Recognition of a NUMOD4 domain-containing protein by a nanobody

A surface that mixes hydrophobic side chains, exposed backbone and charged residues poses a problem of compensation: a binder gains by covering the nonpolar parts, but must replace the water it strips from the polar ones. Here such a site, on a NUMOD4 domain-containing protein from Bacillota, meets a nanobody. All structures and binding outcomes described are computed, and none is measured.

The target sequence is: MIEIWRNIKDYEGLYQVSNCGRVKRLSNNRQMKEKILRSVKHGRGYLKIGLHKNGSQKDYFIHRLVAQAFIINPINLPEVNHRDENKHNNNISNLEWCSSKYNANYGTRNERCHLYKDKNIILASY

The starting nanobody is: QVQLQESGGGLVQAGGSLRLSCAASGNIPLSLNAGWYRQAPGKEREFVAAIMGFGRTIYADSVKGRFTISRDNAKNTVYLQMNSLKPEDTAVYYCASGGLEYWGQGTQVTVSS

Predicted structure:
């Protein structure tokens, strides 16, 4: 898949985010060249990045930047889930907008519990 | 670059049907997500329907049961089947993808009483 870059809201002309979960600083003239930024691991395992504008910095979770740029959210769901449960995989193919209840109950913990209790009916769900 | 092209609009009597199409060009397939929005004269643009990368569909309450969004990944095209049309559905319909940064030019749908 070809990597595609889109503006980050409120940072147009300054930063872009890719469909592969990378963030770059744009060149502003001959003095500052474009650069792929290094992310930082946050508590709970998410990747974050600091963006500078007007002399101040704000930190952002990369999975949210990707979803905001590439995935429509027409009913304004609050959270972004990693479908493979790998919080470092911020490819748009792995991300989905979701409710807080869905995100908290997602993954192998809840699936293991439900599959164990319901294993005789699991094939009908697919 | 991504370009979105809507088609299929027109004039139809109330109770009738139309099928809108949205084709994308460029390197980005509509398979990841796409949606339809509409704007009537004097009103703000409102959400109509969306289809997500995992096949989930979302509809505005005003169109549920009457409109169906679908996708043909082989043709990189998204459709909106509009049935039981009402005068209130009169608007310019826009195809959208991504974080609403990319919009088509729109197609006019006019529903006469």
């Amino acid at each position: 898949m070809i990597e595609i870059w889109r503006n980050i809201k409120d940072y147009e002309g300054l930063y872009q985010v890719s469909n592969c979960g990378r963030v770059k600083r744009l060149s502003n003239n001959r003095q500052m060249k474009e650069k792929i930024l290094r992310s930082v691991k946050h508590g709970r395992g998410y990747l974050k990045i600091g963006l500078h504008k007007n002399g101040s910095q704000k930190d952002y979770f990369i999975h949210r930047l990707v979803a905001q740029a590439f995935i429509i959210n027409p009913i304004n769901l609050p959270e972004v889930n990693h479908r493979d449960e790998n919080k470092h995989n911020n490819n748009i193919s792995n991300l989905e907008w979701c409710s807080s209840k869905y995100n908290a109950n997602y993954g192998t913990r809840n699936e293991r519990c439900h599959l164990y209790k319901d294993k005789n009916i699991i094939l009908a769900s697919y | 670059q991504v370009q979105l092209q809507e088609s299929g609009g027109g004039l139809v009597q109330a109770g009738g049907s139309l099928r809108l199409s949205c084709a994308a060009s460029g390197n980005i397939p509509l398979s990841l997500n796409a949606g339809w929005y509409r704007q009537a004269p004097g009103k703000e643009r409102e959400f109509v329907a969306a289809i997500m990368g995992f096949g989930r569909t979302i509809y505005a309450d005003s169109v549920k049961g009457r409109f169906t969004i679908s996708r043909d990944n082989a043709k990189n095209t998204v459709y909106l089947q509009m049935n039981s049309l009402k005068p209130e559905d009169t608007a310019v319909y826009y195809c959208a993808s991504g974080g609403l940064e990319y919009w088509g030019q729109g197609t006019q749908v006019t529903v006469s009483s």

Numbering is sequential along each chain and follows no antibody scheme. Mutations are always in the nanobody, and each mutant derives from the parent sequence, the best design so far.

The first mutant is I28F/L32G/N33E/A34M, in CDR1. Ile28 rests on target Ile4 and Leu32 on target Ile92, Asn33 hydrogen-bonds to the target backbone at Phe70 and Ile72, and Ala34 grazes Ile72. Predicted affinity following these mutations turns out far lower. No reliable pose emerges, so the damage cannot be assigned to any one change.

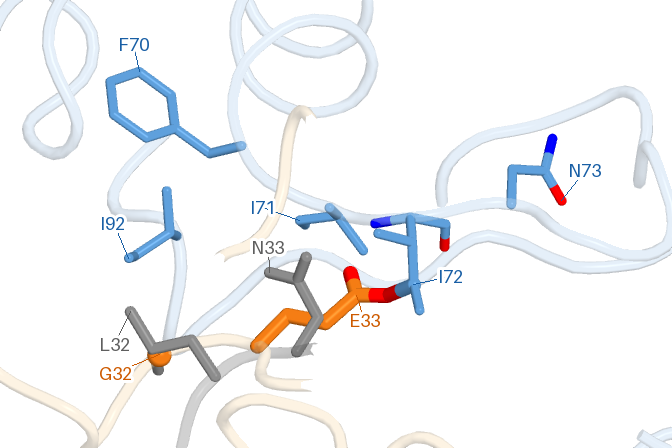
N33E and L32G near target Phe70, Ile72 and Ile92, with old side chains gray, new ones orange and target residues blue. Here and below, any dashes link polar atoms that lie close in one sampled model; only those that persist from model to model count as bonds in the text.

N33F alone replaces that backbone-bonding asparagine, which also lies against target Ile71 and Ile72. With it, the modelled complex seems far more loosely bound. Again the pose is uncertain, but a phenyl ring cannot supply the hydrogen bonds and is probably too bulky.

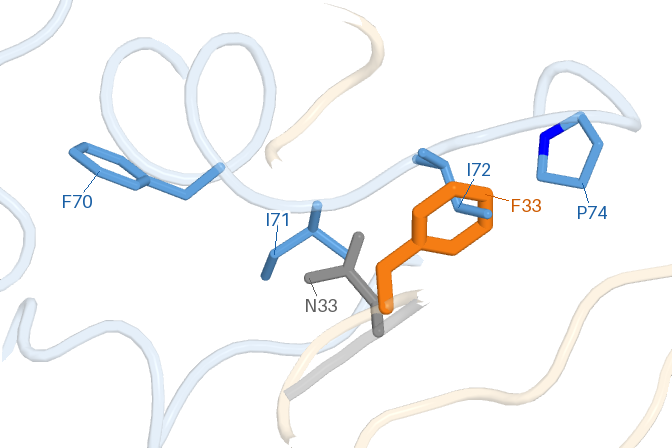
N33F, laid onto the earlier pose, beside target Phe70, Ile71, Ile72 and Pro74.

I28V shortens the side chain resting on target Ile4. Applied to the parent sequence, it is predicted to be roughly binding-neutral and is not kept. Val28 only brushes target Ile4 and Arg6, and nanobody Asn27 leaves target Ile2, suggesting that these contacts contribute little.

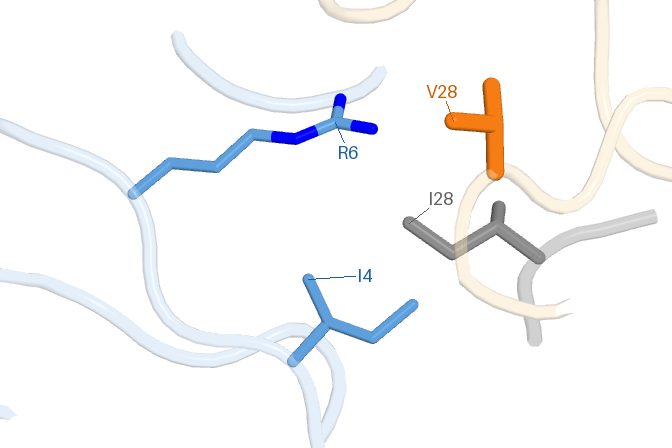
I28V beside target Ile4 and Arg6.

L32Y/S97N changes the leucine on target Ile92 and a CDR3 serine that skims target Ile72. Computed affinity turns out higher, and this mutant becomes the parent sequence. Tyr32 covers target Met1, Ile92 and Ser93, Asn97 hydrogen-bonds to target Arg6, and nanobody Pro29 settles on target Ile4. Broader packing, the new bond or both may be responsible.

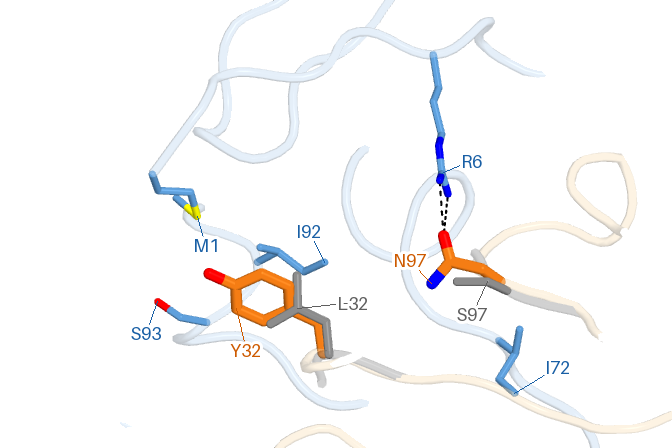
L32Y/S97N with target Met1, Arg6, Ile92 and Ser93.

N33S/F54H alters the backbone-bonding asparagine and a CDR2 phenylalanine lying against target Arg83 and Glu96. The modelled complex seems about as tightly bound, and the parent sequence stands. Ser33 retains the bonds to target Phe70 and Ile72, while His54 stays on Arg83 and hydrogen-bonds to Glu96. A hydroxyl can apparently do the amide's job at position 33.

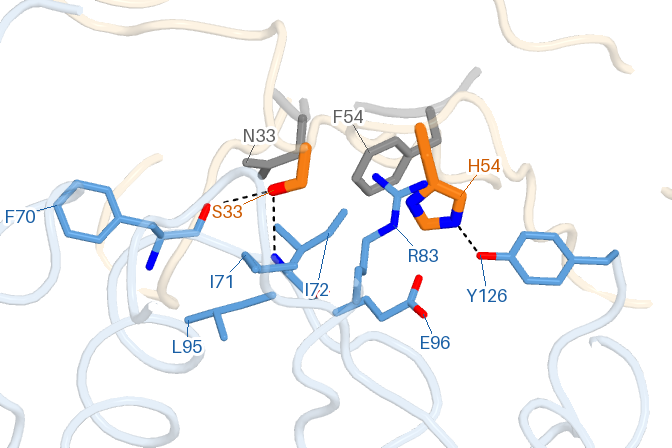
N33S/F54H with target Phe70, Ile72, Arg83 and Glu96.

N33S/M52F/G53M/F54R combines that serine with changes in CDR2, where Met52 touches target Ile72, Gly53 has no steady partner and Phe54 meets target Arg83 and Glu96. The set is predicted to favor binding and is carried forward. In a shifted pose, Ser33 keeps the backbone bonds, Phe52 covers target Ile71 and Ile72, and Met53 reaches target Ile92 and Ser93. Tyr32 trades target Met1 for a hydrogen bond to Asn19, while nanobody Asn97 loses its bond. Added nonpolar burial plausibly outweighs placing Arg54 against the like charge of target Arg83.

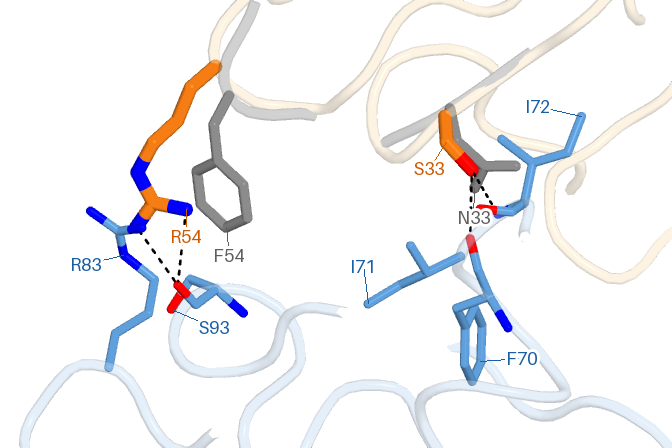
N33S and F54R near target Phe70, Ile72 and Arg83, with the old binder laid onto the new pose.

L100D replaces a CDR3 leucine lying on target Ile72. Predicted affinity turns out higher, and the mutation joins the parent sequence. Asp100 forms a salt bridge with target Lys9, the likeliest source of the gain. Nearby, Asn97 regains its bond to target Arg6, and the Gly99 backbone bonds to that of target Gln68.

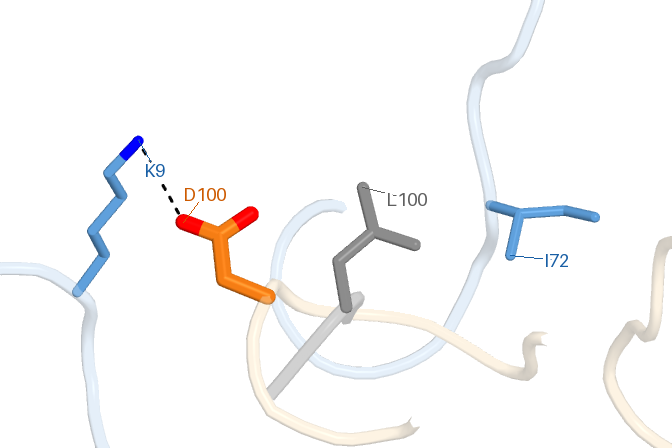
L100D with target Lys9 and Ile72.

In Y32Q/S33D/F52E/I58L, the outgoing residues are Tyr32 on target Asn19, Phe70 and Ile92, the backbone-bonding Ser33, Phe52 on target Ile71 and Ile72, and Ile58 on target Pro74 and Leu123. The modelled complex seems far more loosely bound. Gln32 retains only Ile92, Asp33 lacks the bond to Phe70, Glu52 finds no steady partner and Leu58 makes only glancing contact. The Asp100 salt bridge also opens. Carboxylates probably suit this patch of isoleucines and backbone poorly.

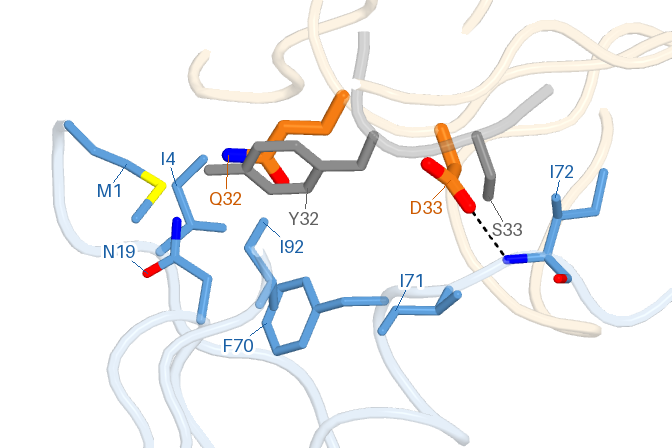
Y32Q and S33D with target Asn19, Phe70, Ile72 and Ile92.

A34W/M53Q/R54Y/G98H replaces Ala34 near target Ile72, Met53 on target Ile92 and Ser93, Arg54 against target Arg83 and Ser93, and Gly98, which skims target Arg6 and Gln68 through Ile72. The combination is predicted to disfavor binding strongly. His98 bonds to Arg6, and Gln53 and Tyr54 to the Ser93 backbone, but Trp34 has no steady partner. The pose shifts, and contacts with target Ile4 and Asn19 are lost. Bulk at position 34 or 98 may displace the loops.

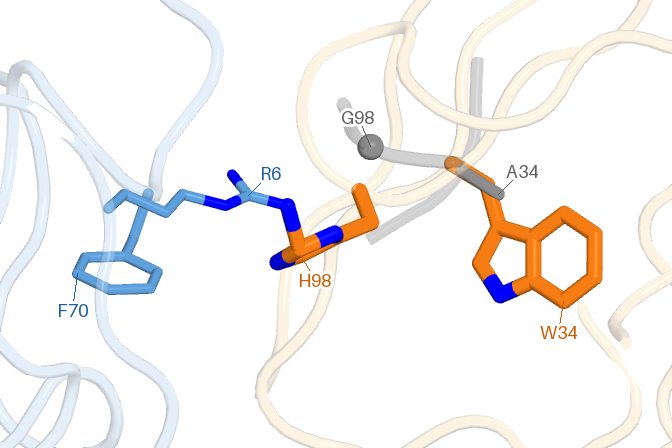
G98H and A34W with target Arg6 and Phe70, the old binder laid onto the new pose.

T57L/Y59S/N97W/G98F changes two CDR2 residues without steady contacts, the asparagine bonded to target Arg6 and the same glycine. Computed affinity turns out far lower. Leu57 remains free, Ser59 and Trp97 scarcely reach the target, and Phe98 leans on Arg6. CDR3 loses its bonds to target Arg6, Lys9 and Gln68, perhaps because the rings prevent a close approach.

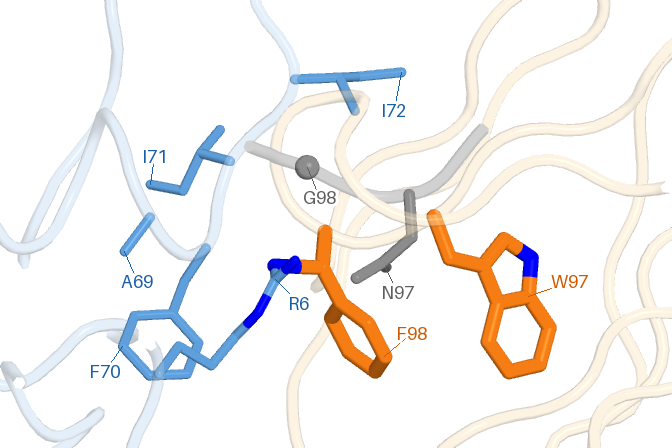
G98F and N97W with target Arg6, Ala69, Phe70 and Ile72.

F52W/M53Y/I58L/G98E changes that glycine again, along with the CDR2 residues covering target Ile71, Ile72, Ile92 and Pro74. The modelled complex seems much more loosely bound. The pose moves: Trp52 bonds to the Ile72 backbone, Tyr53 touches only target Ser93, Leu58 meets target Ile75, and Glu98 presses on target Ala69, Phe70 and Ile72. Crowding and burial of a charge are both plausible costs.

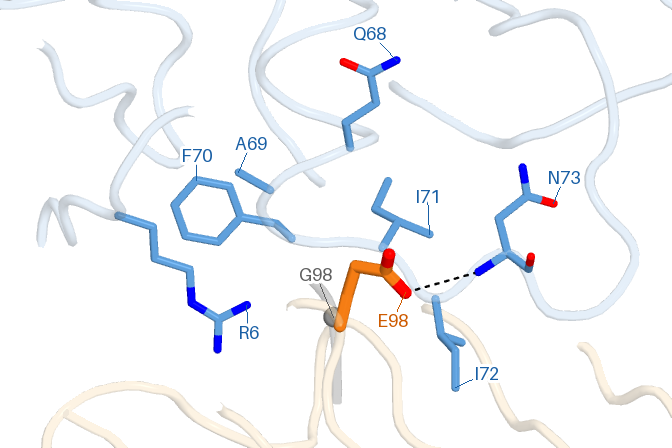
G98E beside target Arg6 and Gln68 through Asn73.

G99Y adds a ring to the glycine whose backbone bonds to target Gln68. It is predicted to disfavor binding. Tyr99 lies against target Lys9 and Ala69 and bonds to target Glu12, but the salt bridge from Asp100 to Lys9 disappears. The new contacts apparently fail to repay that loss.

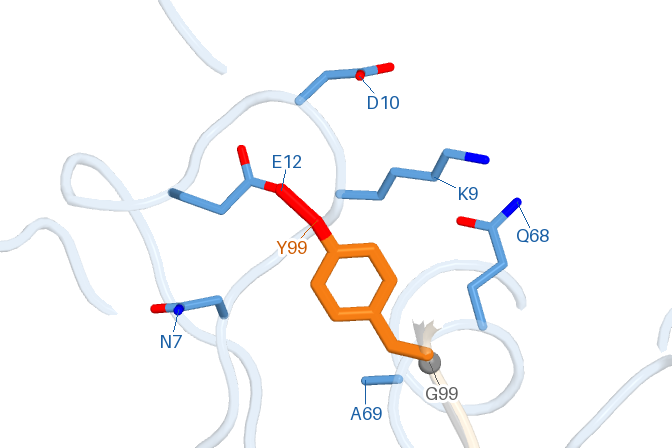
G99Y with target Lys9, Glu12, Gln68 and Ala69.

Y32I/R54K replaces the tyrosine bonded to target Asn19 and the arginine beside target Arg83. The modelled complex seems about as tightly bound, and neither mutation is kept. Ile32 covers target Met1, Phe70 and Ile92, and Lys54 stays against Arg83. Hydrogen bonds to target Asn19, Ser93 and Gln68 vanish, suggesting that they are dispensable when nonpolar packing persists.

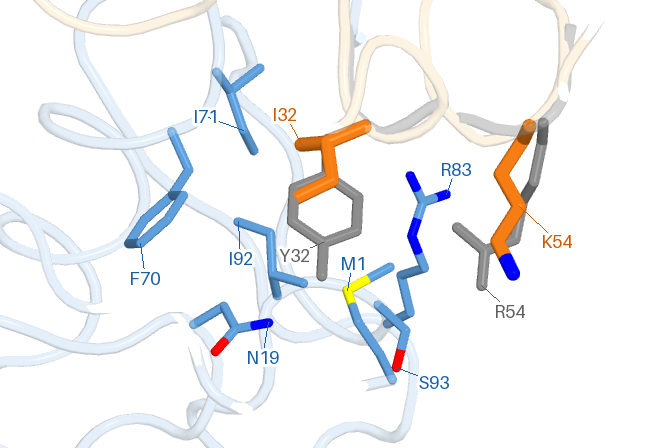
Y32I/R54K with target Met1, Asn19, Phe70, Arg83 and Ile92.

Y32H/S33H changes the same tyrosine and the serine bonded to the target backbone at Phe70 and Ile72. The pair is predicted to disfavor binding strongly. His32 touches target Met1 and Ile92, and His33 touches target Ile71 and Ile92 without forming the backbone bonds. As with N33F, a ring at position 33 probably fits badly.

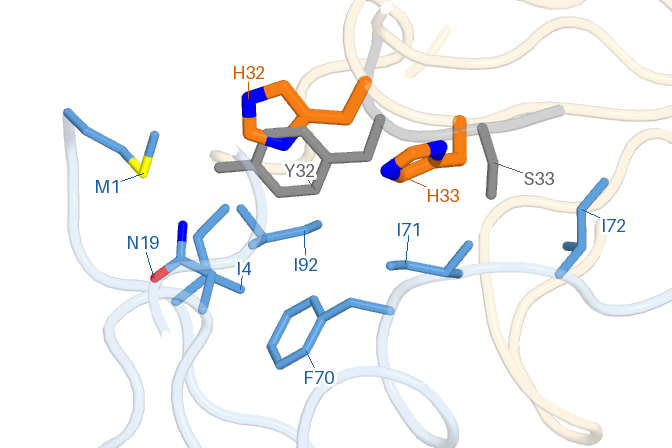
Y32H/S33H with target Met1, Phe70, Ile71, Ile72 and Ile92.

S33N/F52M/R54F/N97S restores starting residues at positions that meet the target's Phe70 backbone, Ile71 and Ile72, Arg83, and Arg6, respectively. Predicted affinity turns out far lower. Asn33 preserves the backbone bonds and Phe54 still meets Arg83, but Met52 only grazes the isoleucines and Ser97 makes no bond to Arg6. This points, without proof, to positions 52 and 97.

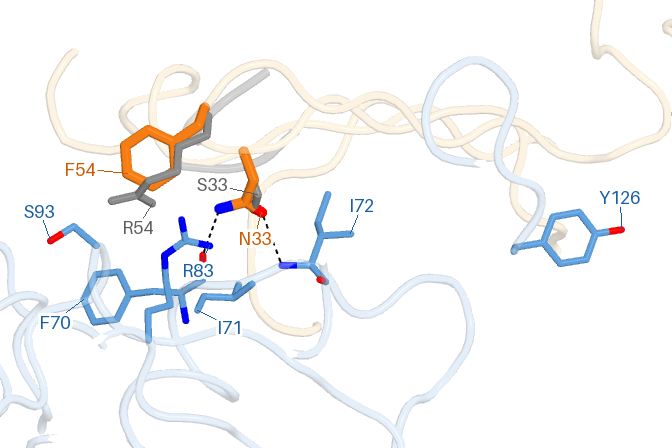
S33N and R54F with target Phe70, Ile72, Arg83 and Ser93.

M53F/R54G/N97S/E101D replaces the partners of target Ile92, Arg83 and Arg6, together with Glu101, which bonds to target Asn7 near the like charge of Glu12. The modelled complex seems far more loosely bound. In a shifted pose, Phe53 touches only target Ser93, Gly54 has no steady contact, Ser97 bonds to Arg6 through its backbone, and Asp101 hardly reaches Asn7. Several losses probably add up.

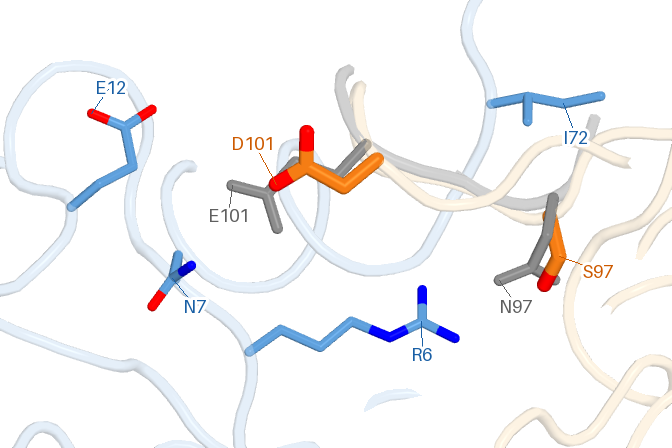
N97S and E101D with target Arg6, Asn7 and Glu12.

T57I changes a CDR2 threonine with no steady target contact. It is predicted to be about binding-neutral, and the parent sequence stands. Ile57 likewise finds no partner, which probably explains the indifference.

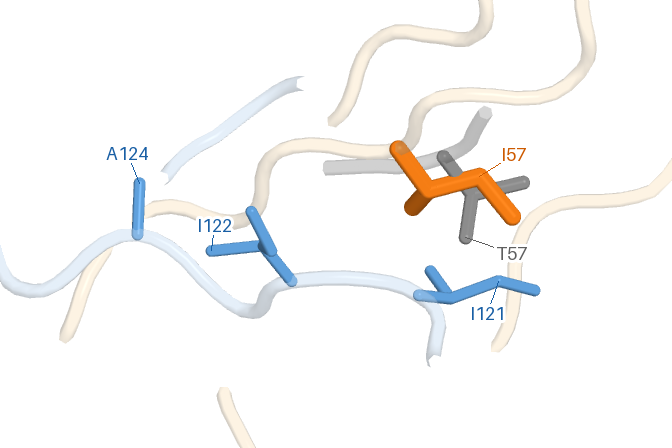
T57I with target Ile121, Ile122 and Ala124.

The best design carries L32Y/N33S/M52F/G53M/F54R/S97N/L100D. It is predicted to bind far better than the starting nanobody, through a confidently modelled interface.

Its sequence is: QVQLQESGGGLVQAGGSLRLSCAASGNIPLSYSAGWYRQAPGKEREFVAAIFMRGRTIYADSVKGRFTISRDNAKNTVYLQMNSLKPEDTAVYYCANGGDEYWGQGTQVTVSS

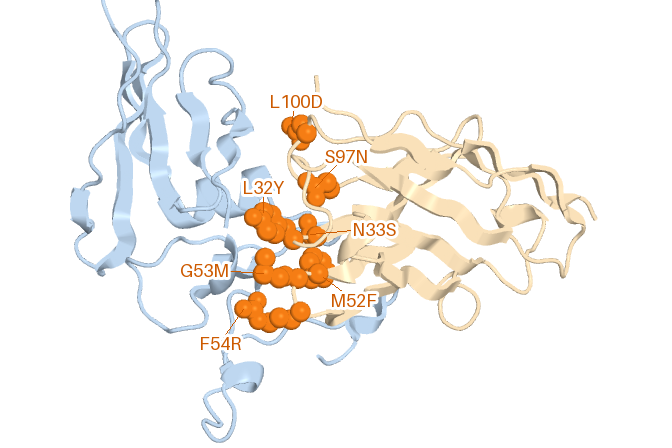
The whole final complex, with the target pale blue, the nanobody pale orange and side chains that differ from the start as orange spheres.

The predictions favor a small, neutral hydrogen-bonding residue at nanobody position 33, serine or asparagine, facing the target backbone at Phe70 and Ile72. Around it they favor nonpolar cover: tyrosine or isoleucine at 32 over target Phe70 and Ile92, phenylalanine at 52 over target Ile71 and Ile72, and methionine at 53 over target Ile92. These packing preferences are inferred from combined mutations. In CDR3, the best-isolated gain is Asp100 opposite target Lys9, accompanied by Asn97 at target Arg6 and Glu101 at target Asn7.

Positions 28, 54 and 57 appear to tolerate some variation. The predictions disfavor rings at 33 and tyrosine in place of Gly99 and, less conclusively, large side chains at 98 and acidic residues against the target's isoleucines. New contacts seem to help little when they displace the backbone bonds from position 33, the surrounding packing or the salt bridge.